Student: The target is a GYD domain-containing protein from a Chloroflexota bacterium: MPVYVSLINLTDQGAKSIKDDPARVRAASRIAEREGCKMLAEWWTMGPYDAIMITEAPDDETINRFLLGAARQGNIRTVTLRAFTPDEIANILARLE

The starting antibody Fv, with heavy (HC) and light (LC) chains each numbered sequentially, is: VH: EVQLVESGGGLVQPGGSLRLSCAASGFKSKFLDTHWVRQAPGKGLEWVGLIKPFTLETIYDPKFQDRATISADNSKNTAYLQMNSLRAEDTAVYYCARIGKGYLAYWGQGTLVTVSS VL: DIQMTQSPSSLSASVGDRVTITCRASRDIEDYLNWYQQKPGKAPKVLIYYADELEEGVPSRFSGSGSGTDYTLTISSLQPEDFATYYCLQTGDDPYTFGQGTKVEIK

Predicted structure:
Amino acid sequence: MPVYVSLINLTDQGAKSIKDDPARVRAASRIAEREGCKMLAEWWTMGPYDAIMITEAPDDETINRFLLGAARQGNIRTVTLRAFTPDEIANILARLE
Amino acid sequence: EVQLVESGGGLVQPGGSLRLSCAASGFKSKFLDTHWVRQAPGKGLEWVGLIKPFTLETIYDPKFQDRATISADNSKNTAYLQMNSLRAEDTAVYYCARIGKGYLAYWGQGTLVTVSS
Amino acid sequence: DIQMTQSPSSLSASVGDRVTITCRASRDIEDYLNWYQQKPGKAPKVLIYYADELEEGVPSRFSGSGSGTDYTLTISSLQPEDFATYYCLQTGDDPYTFGQGTKVEIK
Repeated sequence: MPVYVSLINLTDQGAKSIKDDPARVRAASRIAEREGCKMLAEWWTMGPYDAIMITEAPDDETINRFLLGAARQGNIRTVTLRAFTPDEIANILARLE
Repeated sequence: EVQLVESGGGLVQPGGSLRLSCAASGFKSKFLDTHWVRQAPGKGLEWVGLIKPFTLETIYDPKFQDRATISADNSKNTAYLQMNSLRAEDTAVYYCARIGKGYLAYWGQGTLVTVSS
Repeated sequence: DIQMTQSPSSLSASVGDRVTITCRASRDIEDYLNWYQQKPGKAPKVLIYYADELEEGVPSRFSGSGSGTDYTLTISSLQPEDFATYYCLQTGDDPYTFGQGTKVEIK
């Protein structure tokens, strides 16, 4: 099952209500689980992004639907990367010519 | 055809230890949380704890905190329950279960542990 | 810890009866309440999740309802194969906690 890394910035709205952000993440995690996604890790960060989230999802459509649902609340914007586990990257590299 | 199989049960003396295994196969997800649940003969279900396979974080019911250790080997898709200082009241069927869609969706058949002299 | 109070602890009913089992949580669990059926010598099997969602393959005579702290499992027309023990499980907070169970006996 694919893994995704989302790099997250708070919008102005999200930043003004930052004390609510842990509760928003918990609510999002429960919605994701009901749709077959698993939020594997989430951390709040300093630097060019305000948080990261790592999610396992069945496919790109499912993770994108979840991310669009979260974005429509107006508190975050995301950049999402498709990640490969050590086993997945090893299999890819074994076929490299 | 997802499957969970517990093993490592049997007869153990009081004060002894046990190490149970939960082998998973057929799951598309590599990172489902694994839970341990036990049931003493004729009694109800009792949640022991969980491990999150991505971070290896564990959470226990406080009554087991000091003598239970849950671990995982992700390369073998296997979780483990180690319990020490066993007593007669630890006699139970031990189940492993995996979370799916926010609830314990997948269960093994259980392995019986008997603690007696 | 969230305490789950399940009632009744046992009941006897006839085939065709409507059966109701309740669970009360010591605080709001926001519908993170699941219902399991367990037959002797078998692992628990989920019937209902998220308070009222029917698990795939479970007969429609099973239904869940409730919110907040009070939740109900209903069997609309009891069948002989419904002889079992039923458990609620809250997953709203750690540690997860089961109700003590309800044994349903068919007359």

Tutor: All structures and effects on binding here come from computational prediction, not laboratory measurement.

Student: What happens with HC F54Y and LC G92R?

Tutor: Predicted binding is much weaker, with no reliable docking. In the parent, HC F54 rests against target L40, A41 and I54, and LC G92 makes a backbone hydrogen bond to target R30. A hydroxyl may suit that greasy patch poorly, or the new arginine may repel R30.

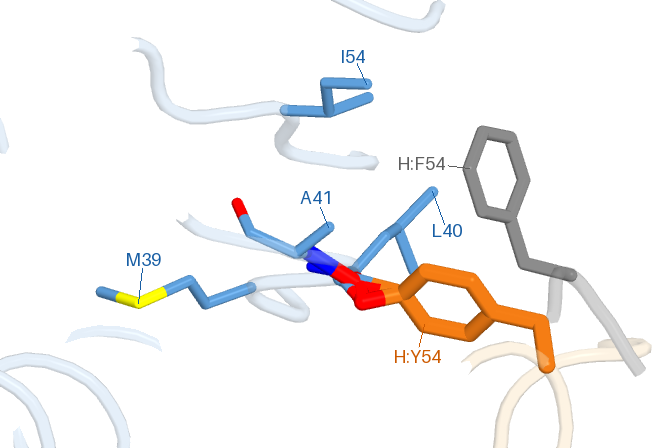
HC F54Y by target M39, L40, A41 and I54, with the old side chain gray, the new orange and target residues blue. The close-ups each come from a single predicted structure, whose polar contacts are dashed; the text goes by what most predictions agree on, which may be fewer bonds.

Student: And HC F54L with HC K101R?

Tutor: This variant is inferior by the score. Leucine keeps target L40 and I54 but loses A41, suggesting it covers the patch less fully. HC R101 grazes target E33, where lysine also brushed R34, and HC K30 loses its backbone hydrogen bond to target E56.

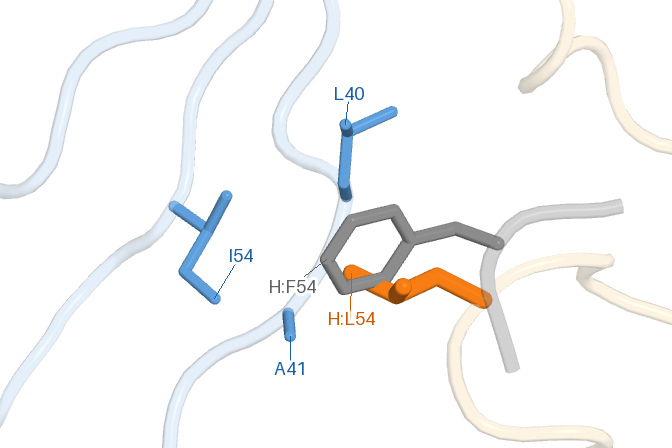
HC F54L by target L40, A41 and I54.

Student: How about HC K30Y and LC Y50M?

Tutor: They are predicted to be severely damaging, leaving the binding position uncertain. The parent's HC K30 bonds to target E56, while LC Y50 both lies against and hydrogen-bonds to target R34. Methionine offers that arginine neither ring nor hydroxyl, though either replacement could be responsible.

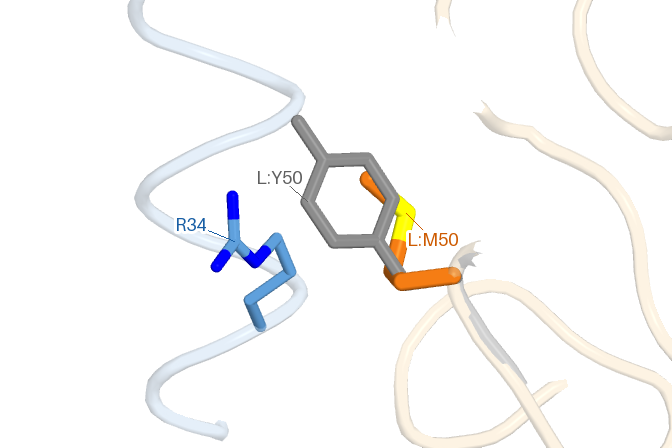
LC Y50M by target R34, overlaid on the parent's pose.

Student: What about HC F31M and D33S with LC Y50F and D93P?

Tutor: The variant is far inferior by the score and finds no dependable placement. Serine cannot reproduce HC D33's salt bridge with target K38, HC F31's ring against target L40 disappears, and LC Y50 loses its hydroxyl. LC D93 has no stable contact here, but proline could constrain its loop.

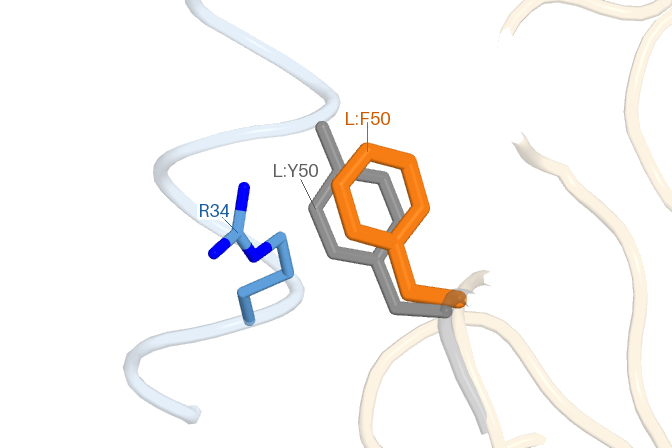
LC Y50F by target R34, overlaid on the parent's pose.

Student: And HC S29P with LC Y50L?

Tutor: Predicted binding is far weaker, without a trustworthy complex. Proline lacks the hydrogen-bond donors of HC S29, which bonds to target E56, and leucine removes the aromatic face beside target R34. Both are plausible costs.

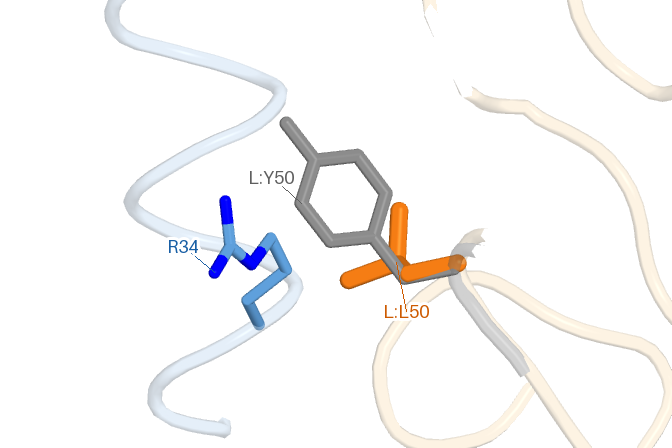
LC Y50L by target R34, overlaid on the parent's pose.

Student: What do HC I99R and LC D94E do?

Tutor: They are predicted to be advantageous, and this becomes the parent. HC I99 has no lasting contact, whereas arginine forms a salt bridge with target E33, the likely gain. Neither acid at LC 94 engages the target steadily. LC Y50 loses its hydrogen bond to target R34, so that bond seems dispensable.

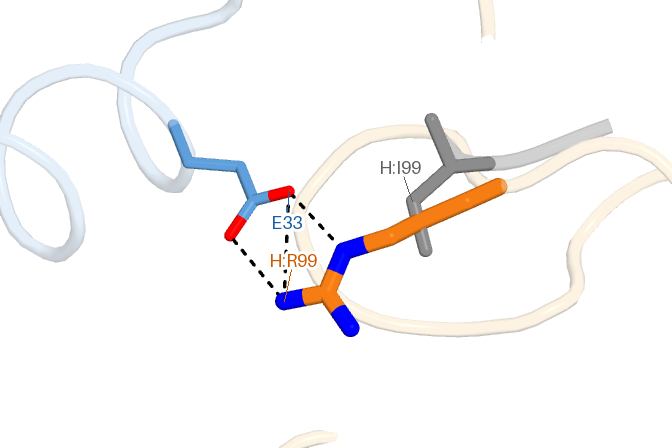
HC I99R by target E33.

Student: How do HC F31Y and LC T91D fare?

Tutor: Predicted binding is stronger, so both carry forward. Tyrosine keeps the packing on target L40. LC D91 gains a backbone hydrogen bond to target R30, where threonine had no steady contact, and its charge may help. That apparently outweighs losing LC E30's salt bridge with R30 and having HC R99 near that same positive residue.

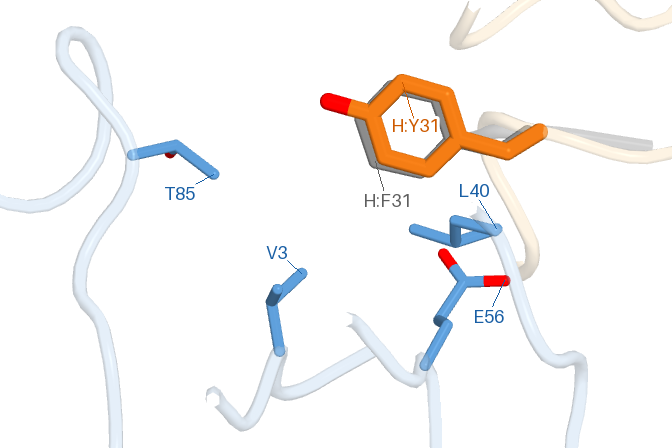
HC F31Y by target V3, L40, E56 and T85.

Student: What about HC T34S with LC Y32F, D91E and G92L?

Tutor: By the score it is inferior, and the contacts do not explain why. LC F32 still lies against target R30, LC 91 and 92 keep their backbone bonds to it, and HC 34 remains uninvolved. HC K28 even gains packing on target M1.

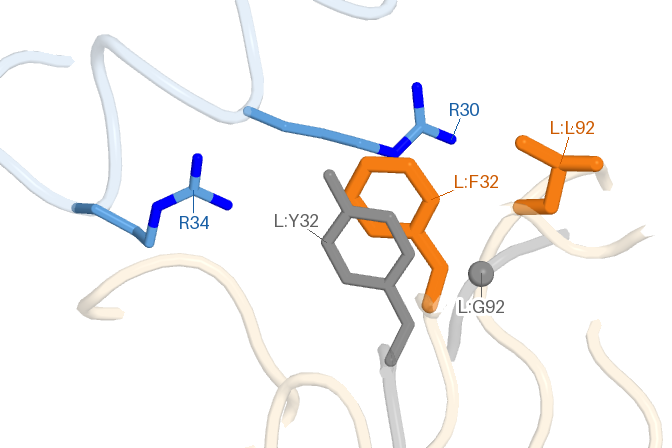
LC Y32F and G92L by target R30 and R34.

Student: And HC D33Y with LC E94D?

Tutor: Predicted binding becomes much weaker, and the docking unreliable. LC E94D restores a starting residue with no steady contact. Suspicion therefore falls on HC D33Y, which trades the salt bridge to target K38 for a bulky neutral ring.

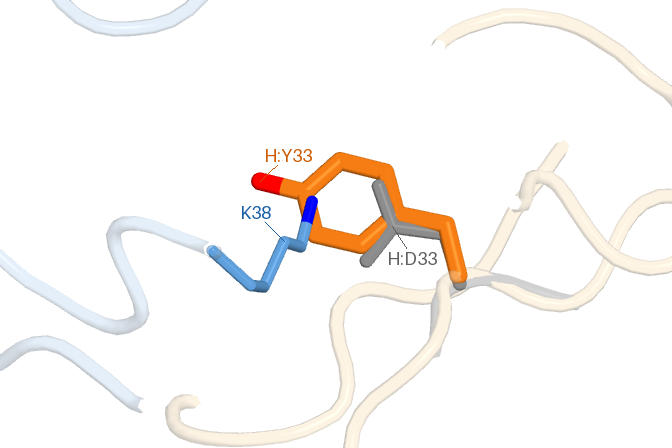
HC D33Y by target K38, overlaid on the parent's pose.

Student: How about HC F54N and T55I?

Tutor: The pair is predicted to be very damaging, with no convincing placement. Small, polar asparagine probably cannot replace phenylalanine on the hydrophobic patch. HC T55 only skims target L40, A41 and W43, so isoleucine's share is unclear.

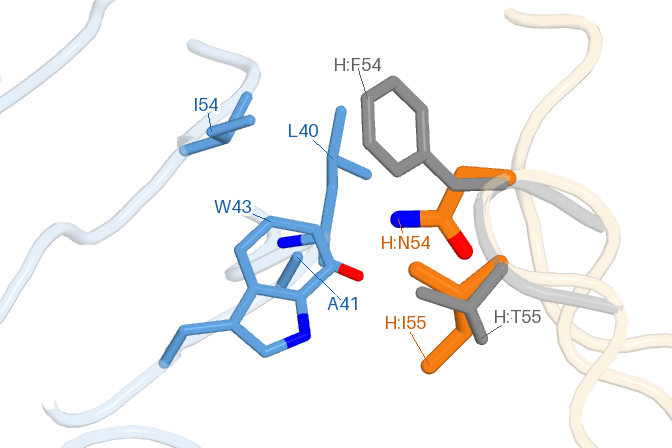
HC F54N and T55I by target L40, A41, W43 and I54, overlaid on the parent's pose.

Student: What comes of HC G102Y and LC D93Q?

Tutor: A variant far inferior by the score, with uncertain docking. In this parent LC D93 forms a salt bridge with target R26, which neutral glutamine cannot. HC G102 just brushes target E33, where a tyrosine may not fit.

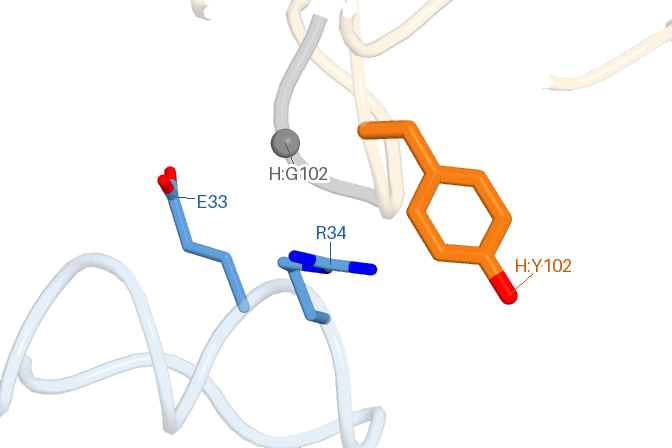
HC G102Y by target E33 and R34, overlaid on the parent's pose.

Student: And HC S29E, Y31W and R99K with LC Y32M?

Tutor: Predicted binding is weaker. HC E29 touches target M1 but loses serine's hydrogen bond to target E56, perhaps because the acids repel. HC W31, HC K99 and LC M32 keep their contacts with target L40, E33 and R30 respectively, and the like-charge approach to R30 disappears. Position 29 is thus the leading suspect.

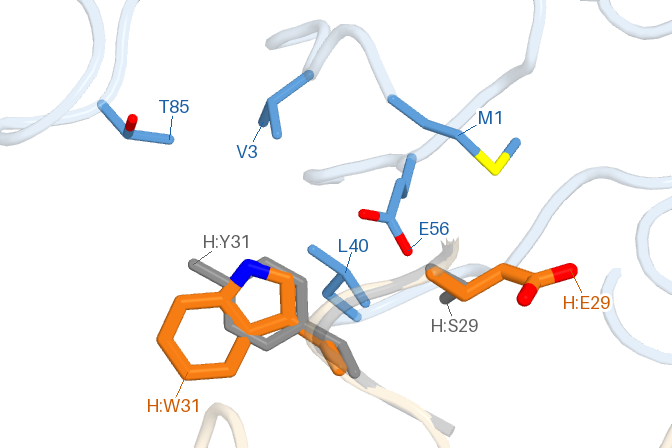
HC Y31W and S29E by target M1, V3, L40, E56 and T85.

Student: What about HC S29Y and K30G?

Tutor: These are predicted to be highly damaging, and no credible complex emerges. Both parent residues hydrogen-bond to target E56. Tyrosine may be too large for serine's place, and glycine may loosen the loop that presents the backbone bond.

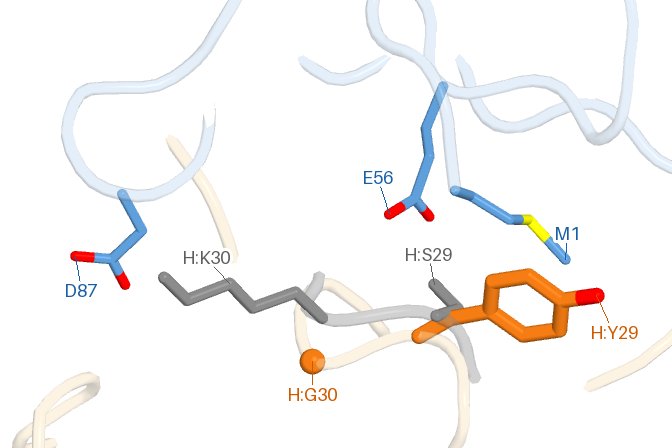
HC S29Y and K30G by target M1, E56 and D87, overlaid on the parent's pose.

Student: And HC F54P with LC E53L?

Tutor: By the score this is far inferior, with no dependable pose. Proline removes the aromatic cover over target L40, A41 and I54 and may distort the loop. LC E53 only grazes target R34, but leucine removes a complementary charge there.

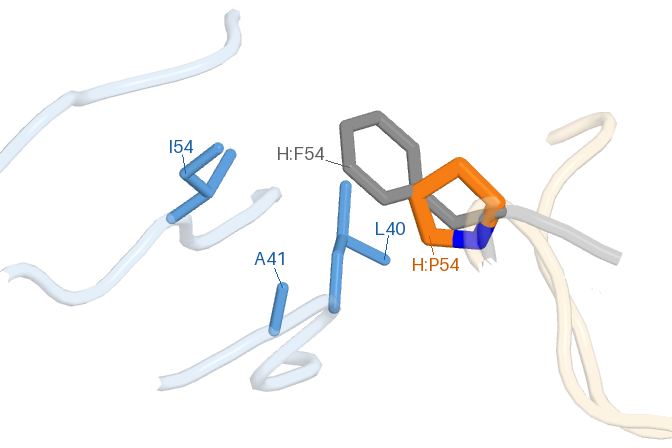
HC F54P by target L40, A41 and I54, overlaid on the parent's pose.

Student: How do HC L56G, G100Y and A105K fare with LC G92D?

Tutor: The variant is superior by the score and becomes the parent. LC D92 keeps glycine's backbone bond to target R30 and adds one to R26, plausibly helped by its negative charge. HC Y100 newly brushes target G36, and HC K101 now packs there. HC 56 and 105 have no steady contacts before or after. No single replacement can take the credit.

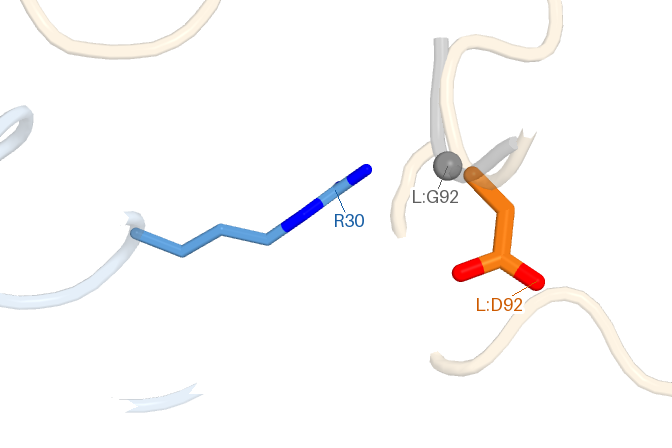
LC G92D by target R30.

Student: What about HC Y31I, D33E and Y100L with LC Y32K?

Tutor: Predicted binding is far weaker, without reliable docking. Rings disappear beside target L40, G36 and R30, and LC K32 may repel that arginine. Glutamate at HC 33 keeps the charge but could be too long for the bridge to target K38.

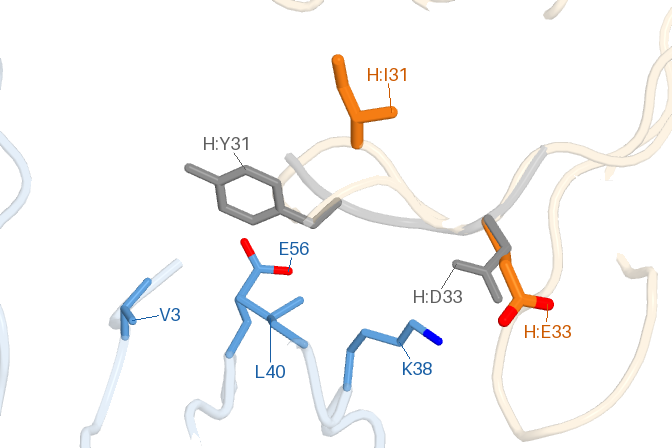
HC Y31I and D33E by target V3, K38, L40 and E56, overlaid on the parent's pose.

Student: Which design is best overall?

Tutor: The one carrying HC F31Y, L56G, I99R, G100Y and A105K with LC T91D, G92D and D94E. It is far superior to the start by the score, with a confidently predicted interface: VH: EVQLVESGGGLVQPGGSLRLSCAASGFKSKYLDTHWVRQAPGKGLEWVGLIKPFTGETIYDPKFQDRATISADNSKNTAYLQMNSLRAEDTAVYYCARRYKGYLKYWGQGTLVTVSS VL: DIQMTQSPSSLSASVGDRVTITCRASRDIEDYLNWYQQKPGKAPKVLIYYADELEEGVPSRFSGSGSGTDYTLTISSLQPEDFATYYCLQDDDEPYTFGQGTKVEIK

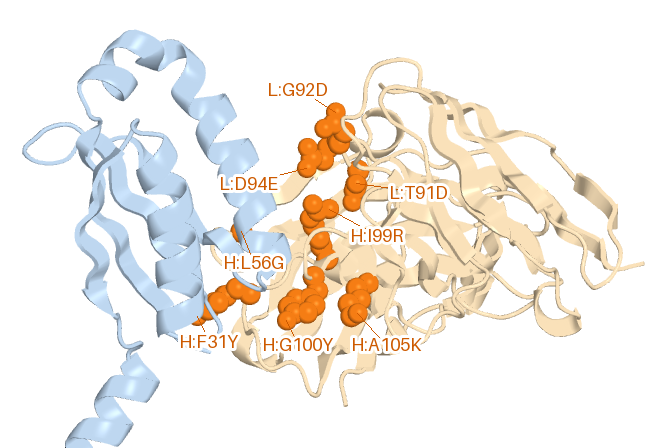
The final complex, with the target pale blue, the binder pale orange and changed side chains as orange spheres.

Student: What does this target want from a binder?

Tutor: The predictions favor acids and aromatic rings against its arginine-rich helix: aspartates at LC 91 to 93 by target R26 and R30, LC Y32 on R30, and LC Y50 and E53 by R34. HC R99 supplies the opposite charge for target E33.

On the target's strands, they favor phenylalanine at HC 54 over L40, A41 and I54, an aromatic at HC 31 on L40, and aspartate at HC 33 for K38. HC S29 and the backbone of HC K30 hold target E56.

They disfavor replacing HC F54, HC D33 or LC Y50, disturbing HC 29 and 30, and putting positive charges at LC 32 or 92. Every variant combines replacements, so these individual preferences remain inferences.